# Editing a minibinder against a HIT domain-containing protein

Our target is a HIT domain-containing protein: MADCALCTPTPQDLLWQDDFCRVVLLHDADYPAYCRVELLAHVKEMTDLPPADRARTMKVVFAVETAVREVIQPDKINLASLGNKTPHMHWHVLPRFESDRHFPNSHWGEPVRDSEVQPLSTAIRDQLQKVVAERVECALKG

We start from this minibinder: GEDRELKERYLAEIEAALDRLDRAGAPSAARQYRRIVKRLRKSMSVDELAELVAYFERQVRRAEQQ

Here is the predicted structure of the unmutated complex.
Amino acid sequence: MADCALCTPTPQDLLWQDDFCRVVLLHDADYPAYCRVELLAHVKEMTDLPPADRARTMKVVFAVETAVREVIQPDKINLASLGNKTPHMHWHVLPRFESDRHFPNSHWGEPVRDSEVQPLSTAIRDQLQKVVAERVECALKG
Amino acid sequence: GEDRELKERYLAEIEAALDRLDRAGAPSAARQYRRIVKRLRKSMSVDELAELVAYFERQVRRAEQQ
């Protein structure tokens, strides 16, 4: 637990957080609007959670997807939870473009093209943070 | 007001930069950014629009150097 990167995270670009989970922006070089939803507690599997917490997690994941779709306008969203290297529950919310480095393949696979990707605009990043917070808070109040 | 006039000026500069990006060989990027700007324009502050002008001018310079 003390050696888990998600239990004691390094500084990160935090889009939203409550007492249960956080939403982070990874600033990935190939996927600059790549977000993750990370549970605060070290929970290995979704089914280790009580049913209400499973539902709460997915409400946040879907709110983040909604926000990323509104702001980033991707061709597709990929949602994934693997955790083989880091068995601490987290969900990837990854905007995909037909021109991106791996499309149509998983971004964990072999790249299929060179991609000139620029860092996310600060203005767009700030708008993403605003919309993520609005959508997540609305989803959790309902 | 003055903020409204500034925003309108920055939006015009953004559109001009995106037209240049299109002509410089990046039409798909220009279309994507137009959609993003159209969605966000009413929620962006004057400062955010100014930053976006600078951001797109950098993209244009990169595209024109290729």

The structures and effects on binding we discuss are all a prediction model's plausible guesses, and none is measured.

## R to E at position 35 and E to D at position 48

Our first mutant changes R to E at position 35, in the binder's helix 2, and E to D at position 48, in helix 3. It ranks worse than the start. Originally, R35 grazes target Q73, while E48 lies against target A123 and hydrogen bonds to Q127, close to the target's negative D126. The mutant cannot be placed reliably, so we have no new contacts to read and cannot blame either edit alone.

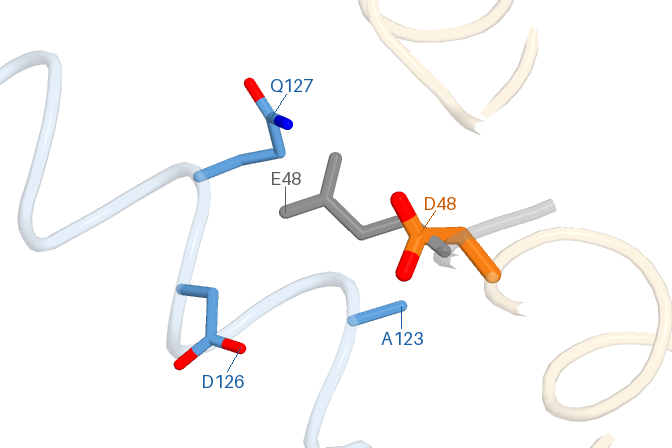
E to D at position 48, with the old side chain gray, the new one orange, and target A123, D126 and Q127 blue. These views use one predicted model apiece and draw its polar contacts as dashes; only those that persist from model to model count as bonds in the text.

## E to Q at position 48

Back on the starting design, E to Q at position 48 ranks better. Q48 keeps the contact with target A123 and the hydrogen bond to Q127, but no longer holds a negative charge beside target D126. Relief of that repulsion is the likely benefit, even though binder R39 loses its salt bridge to target E70. We carry Q48 forward.

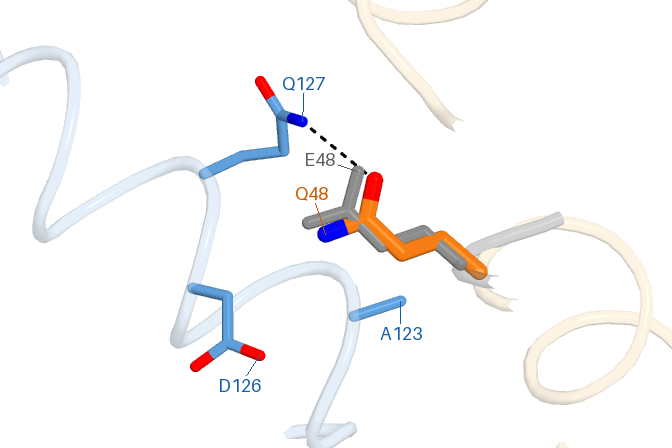
E to Q at position 48, beside target A123, D126 and Q127.

## S to Q at position 43

In helix 2, S to Q at position 43 is computed to be unfavorable. Serine hydrogen bonds to target Q127 through both backbone and side chain, whereas glutamine keeps only the backbone bond. It is polar too, but perhaps too long for this spot.

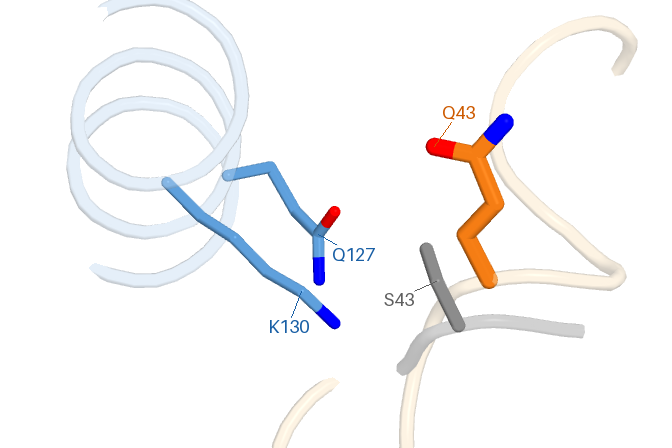
S to Q at position 43, with target Q127 and K130.

## S to L at position 43

What about S to L at position 43? This mutant also ranks worse than the best design so far, and its placement is uncertain. Leucine cannot make serine's side-chain bond to target Q127, and like glutamine it adds bulk. Either could matter, and S43 stays.

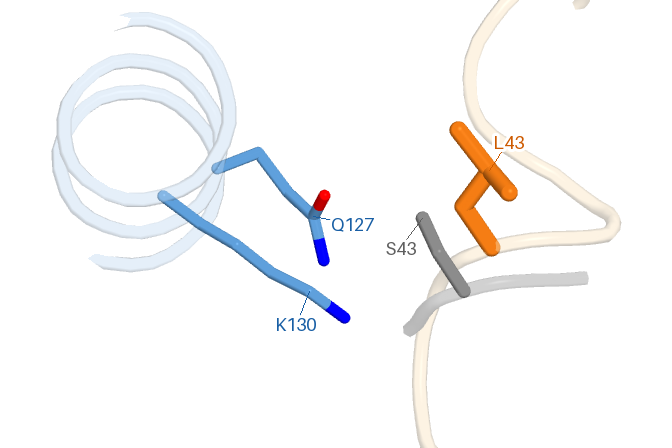
S to L at position 43, with target Q127 and K130.

## Y to T at position 55 and R to H at position 62

Moving to helix 3, we pair Y to T at position 55 with R to H at position 62, and the calculation disfavors the result. T55 still touches target S121 but loses tyrosine's hydrogen bond to the backbone of target P119. H62 gives up arginine's contact with target Q118. Both replacements seem to lack reach, though we cannot separate their effects.

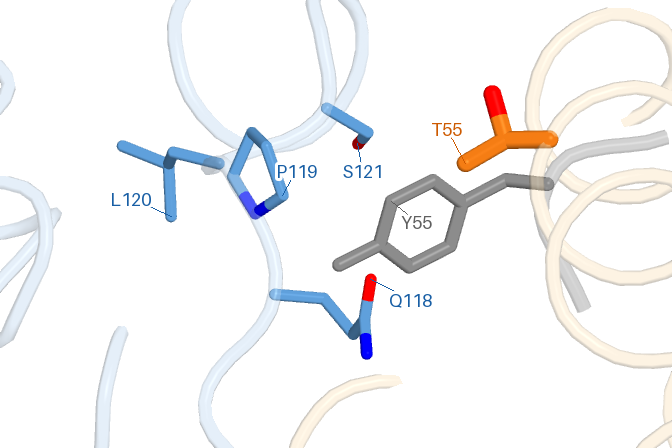
Y to T at position 55, along target Q118, P119, L120 and S121.

## R to Y at position 35

With R to Y at position 35, we expect a much weaker binder. In the best design so far, R35 hydrogen bonds to the backbone of target Q73, and the mutant gives no dependable structure to compare. Both mutants replacing this arginine have lost ground, which suggests that its long, positive side chain suits the site.

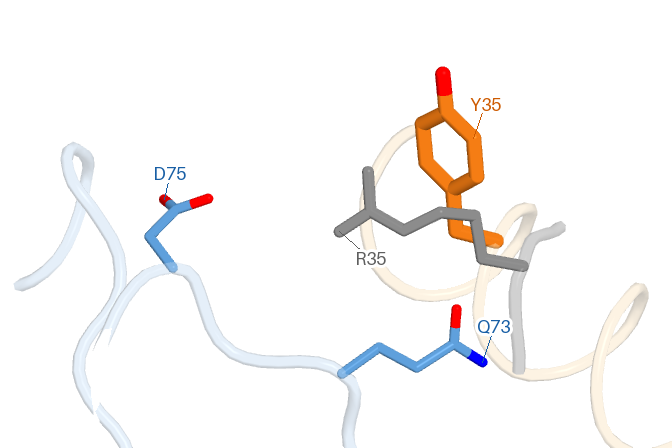
R to Y at position 35, near target Q73 and D75.

## I to Y at position 36

Next door, I to Y at position 36 ranks far worse. Isoleucine nestles against target I72 and I124, a hydrophobic patch. A larger ring with a polar tip may not fit there, but that is an inference, since the model finds no convincing arrangement for this complex.

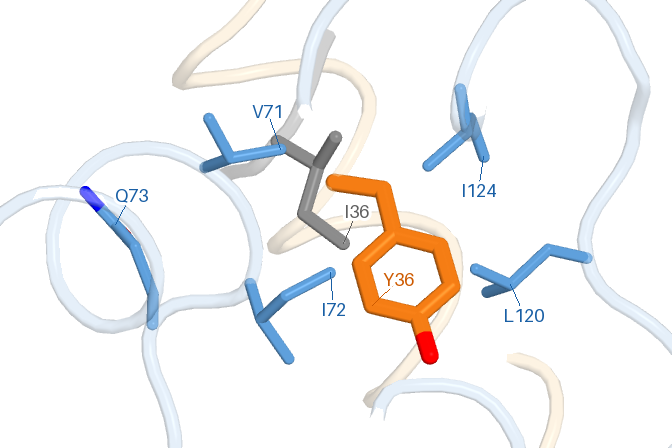
I to Y at position 36, among target V71, I72, Q73, L120 and I124.

## L to H at position 40 and Y to W at position 55

Combining L to H at position 40, in helix 2, with Y to W at position 55 is strongly disfavored by the calculation. L40 normally rests on target V71 and Q127, and Y55 bonds to the backbone of target P119. Histidine brings polarity to a greasy contact, and tryptophan lacks tyrosine's hydroxyl. With no trustworthy placement of the mutant, either edit could be responsible.

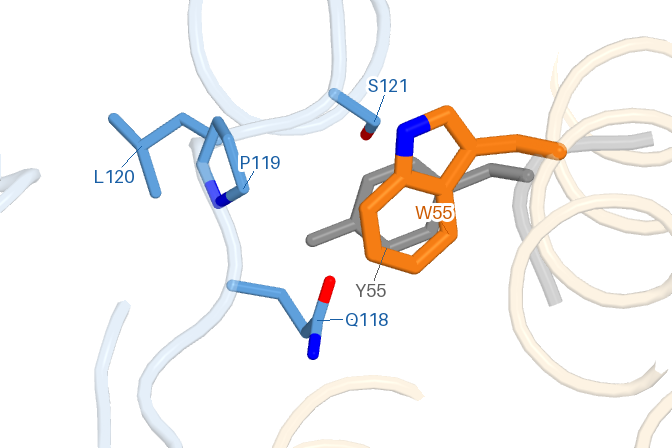
Y to W at position 55, along target Q118, P119, L120 and S121.

## M to F at position 44

In the loop between helices 2 and 3, M to F at position 44 is computed to be favorable. Methionine touches target Q127, while phenylalanine covers both A123 and Q127. A flat, rigid ring plausibly sits better on this target helix. Elsewhere, binder R35 gains a backbone hydrogen bond with target Q73, binder R39 recovers its salt bridge, and binder S43 loses its side-chain bond. F44 joins Q48 in the best design so far.

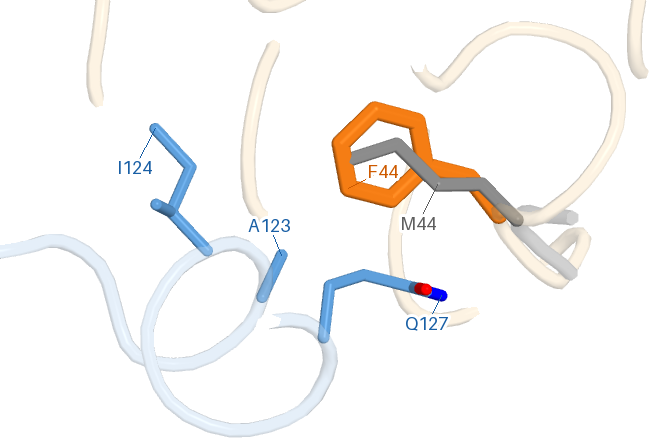
M to F at position 44, beside target A123, I124 and Q127.

## R to H at position 39

Changing R to H at position 39, in helix 2, leaves the ranking about the same. Histidine trades the salt bridge with target E70 for a hydrogen bond to that residue's backbone, and still leans on target Q73. The salt bridge therefore looks replaceable, but with nothing gained we keep R39.

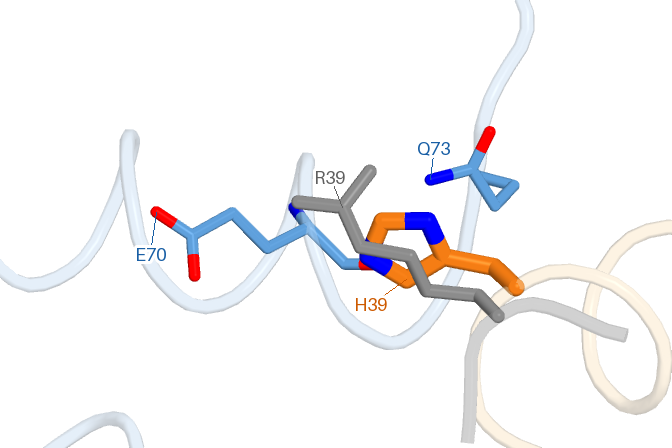
R to H at position 39, with target E70 and Q73.

## S to N at position 28 and S to A at position 43

Now we make S to N at position 28 and S to A at position 43, at opposite ends of helix 2. This mutant is expected to be a stronger binder. Where S28 only brushes target S99, N28 lies against S99 and E116 and hydrogen bonds to E116 through backbone and side chain. A43 stays small and preserves the backbone bond to target Q127. Binder Q32 also gains a hydrogen bond to target S99, while binder E51 loses its bond to the backbone of target A123. We cannot divide the credit, and both edits go forward.

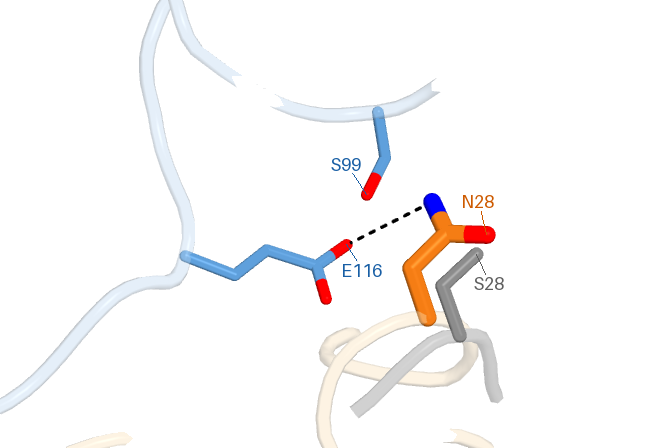
S to N at position 28, with target S99 and E116.

## R to A at position 39

The calculation favors R to A at position 39. In the best design so far, arginine has no salt bridge and simply touches target Q73, which alanine also manages. Neighboring binder L40 gains contact with target V71, although binder R35 loses a backbone bond with target Q73. Trimming the side chain may let the helix settle against the hydrophobic patch. We keep A39.

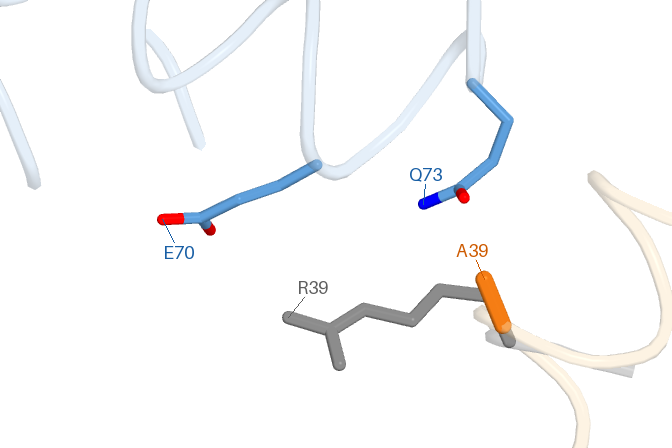
R to A at position 39, with target E70 and Q73.

## Q to R at position 32 and F to Y at position 56

Together, Q to R at position 32 in helix 2 and F to Y at position 56 in helix 3 rank far worse. Like glutamine, R32 touches target F97 and hydrogen bonds to S99. Y56 just reaches target I124, where F56 has no consistent contact. These contacts do not explain so large a drop.

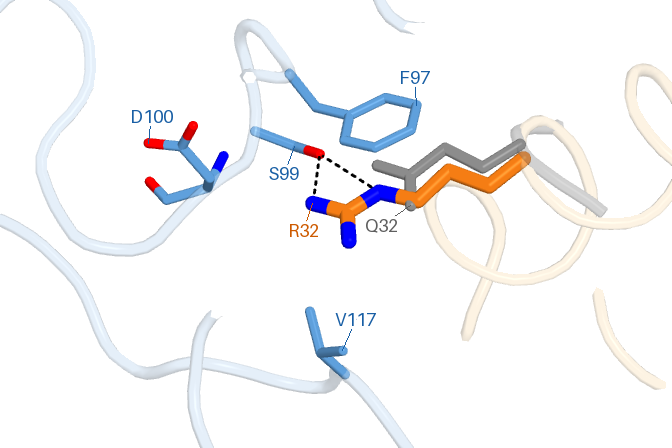
Q to R at position 32, among target F97, S99, D100 and V117.

## A to Y at position 39

A to Y at position 39 gives a mutant expected to be a weaker binder. Tyrosine exchanges alanine's contact with target Q73 for contacts with E70 and V71, including a hydrogen bond to E70. Farther along the helix, however, binder N28 and A29 lose their hydrogen bonds to target E116. A bulky residue may gain contacts locally while shifting the rest of its helix.

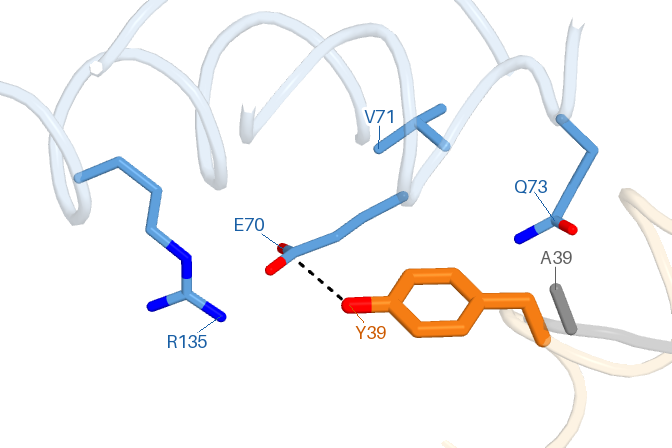
A to Y at position 39, among target E70, V71, Q73 and R135.

## Q to N at position 32

Shortening Q to N at position 32 is computed to be roughly neutral. Asparagine still lies against target F97 but loses the hydrogen bond to target S99, so that bond appears to contribute little. Q32 stays.

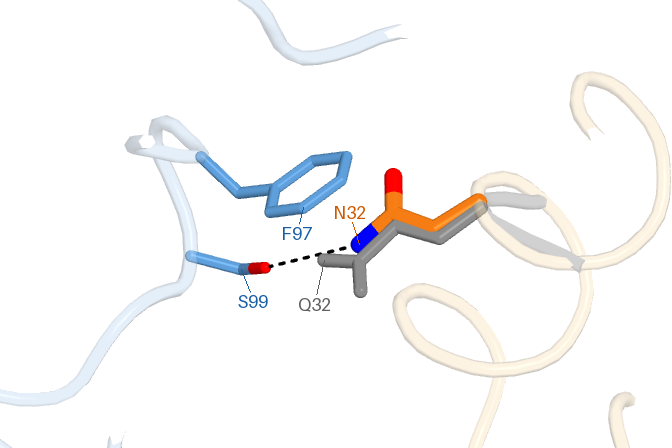
Q to N at position 32, with target F97 and S99.

## I to A at position 36

I to A at position 36 ranks about level with the best design so far. Alanine gives up the packing on target I72 and I124 and only skims V71 and I124. Meanwhile, binder A29 meets target E116, binder R35 meets target F97, and binder Y33 bonds to the backbone of target Q118. These gains may offset the loss. We retain I36, noting that the site tolerates alanine far better than tyrosine.

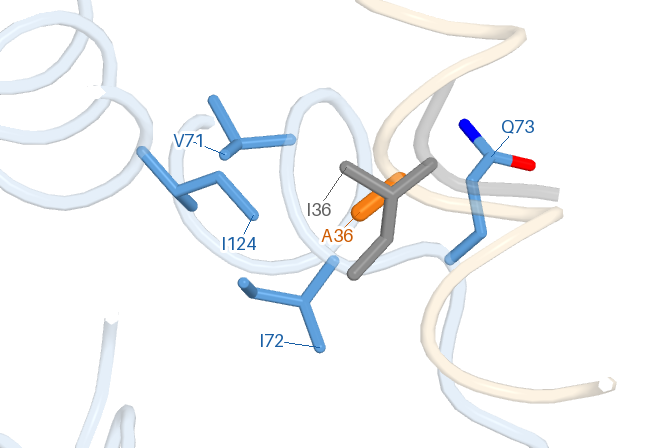
I to A at position 36, among target V71, I72, Q73 and I124.

## A to V at position 39

A to V at position 39 is disfavored by the calculation. Valine touches target Q73 just as alanine does, but binder N28 loses its side-chain bond to target E116. This echoes the tyrosine mutant and suggests that even modest bulk disturbs how the helix sits. Valine is also generally less suited to helices than alanine.

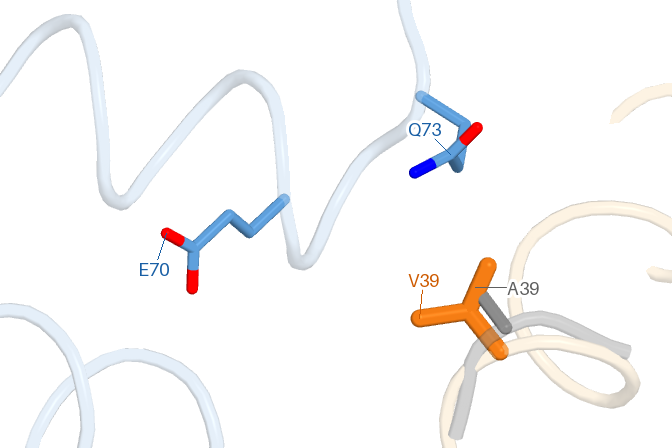
A to V at position 39, with target E70 and Q73.

## N to A at position 28

With N to A at position 28, predicted binding is about unchanged. Alanine keeps only a faint contact with target S99, and the hydrogen bonds from binder positions 28 and 29 to target E116 disappear. Those bonds thus seem dispensable, so their loss probably does not explain the valine and tyrosine results at position 39. This also hints that A43 contributes to the earlier paired gain. We keep N28.

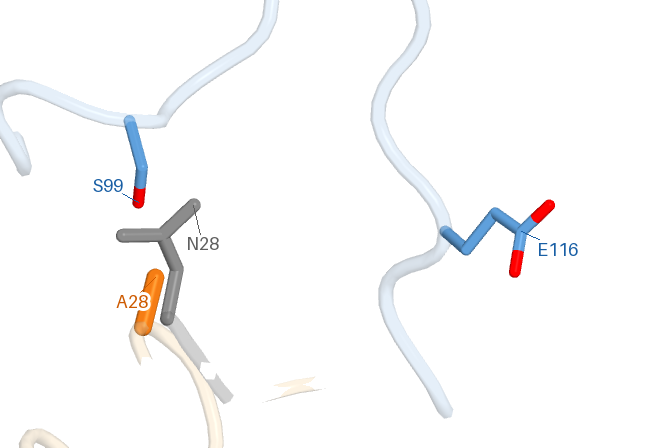
N to A at position 28, with target S99 and E116.

## L to H at position 40

On its own, L to H at position 40 is computed to be highly unfavorable. Histidine still touches target V71 and adds hydrogen bonds to the backbone of target E70 and V71. But leucine's contact with target Q127 goes, as do the bonds to Q127 from binder A43 and Q48. The new polar contacts apparently cannot repay that disruption. This edit could also account for the earlier drop alongside W55, leaving tryptophan's own effect unknown.

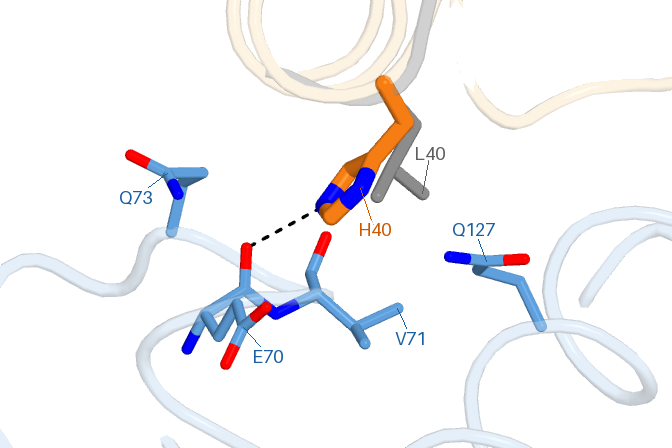
L to H at position 40, among target E70, V71, Q73 and Q127.

## The final design and what the predictions favor

The best design overall carries S to N at position 28, R to A at position 39, S to A at position 43, M to F at position 44 and E to Q at position 48. It ranks far better than the start, and its interface is predicted with confidence.

Here is its sequence: GEDRELKERYLAEIEAALDRLDRAGAPNAARQYRRIVKALRKAFSVDQLAELVAYFERQVRRAEQQ

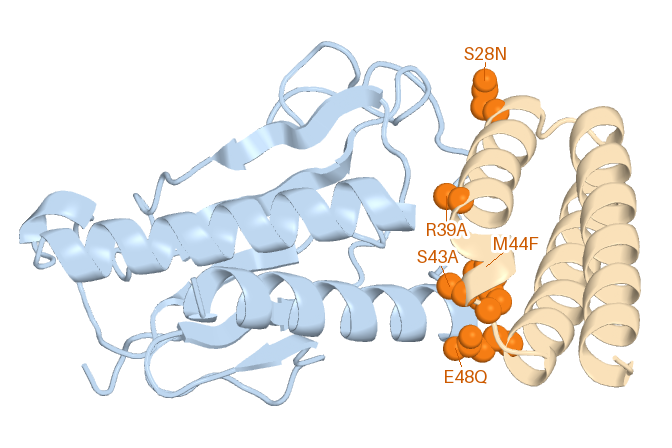
The final complex, with the target pale blue, the binder pale orange, and side chains that differ from the start as orange spheres.

So what does this target want? The predictions favor a close fit around target A123 and Q127, supplied by a hydrophobic leucine at binder position 40, an aromatic ring at 44, and a neutral amide at 48 that spares target D126 a like charge. They also favor small side chains at binder positions 39 and 43.

Around that center, the favored design keeps R35, which reaches target Q73 and forms a salt bridge with D75, and I36 and L52, which rest on target I124. Binder Y55 and R62 reach the target loop from Q118 to S121 and seem worth keeping, although they are edited only in pairs. The side-chain hydrogen bonds from binder positions 28 and 32 appear optional.

The predictions argue against histidine at binder position 40, tyrosine at 35 or 36, negative charge at 48, and bulk at 39 or 43. Above all, they favor preserving the fit around target Q127 over adding hydrogen bonds at its expense.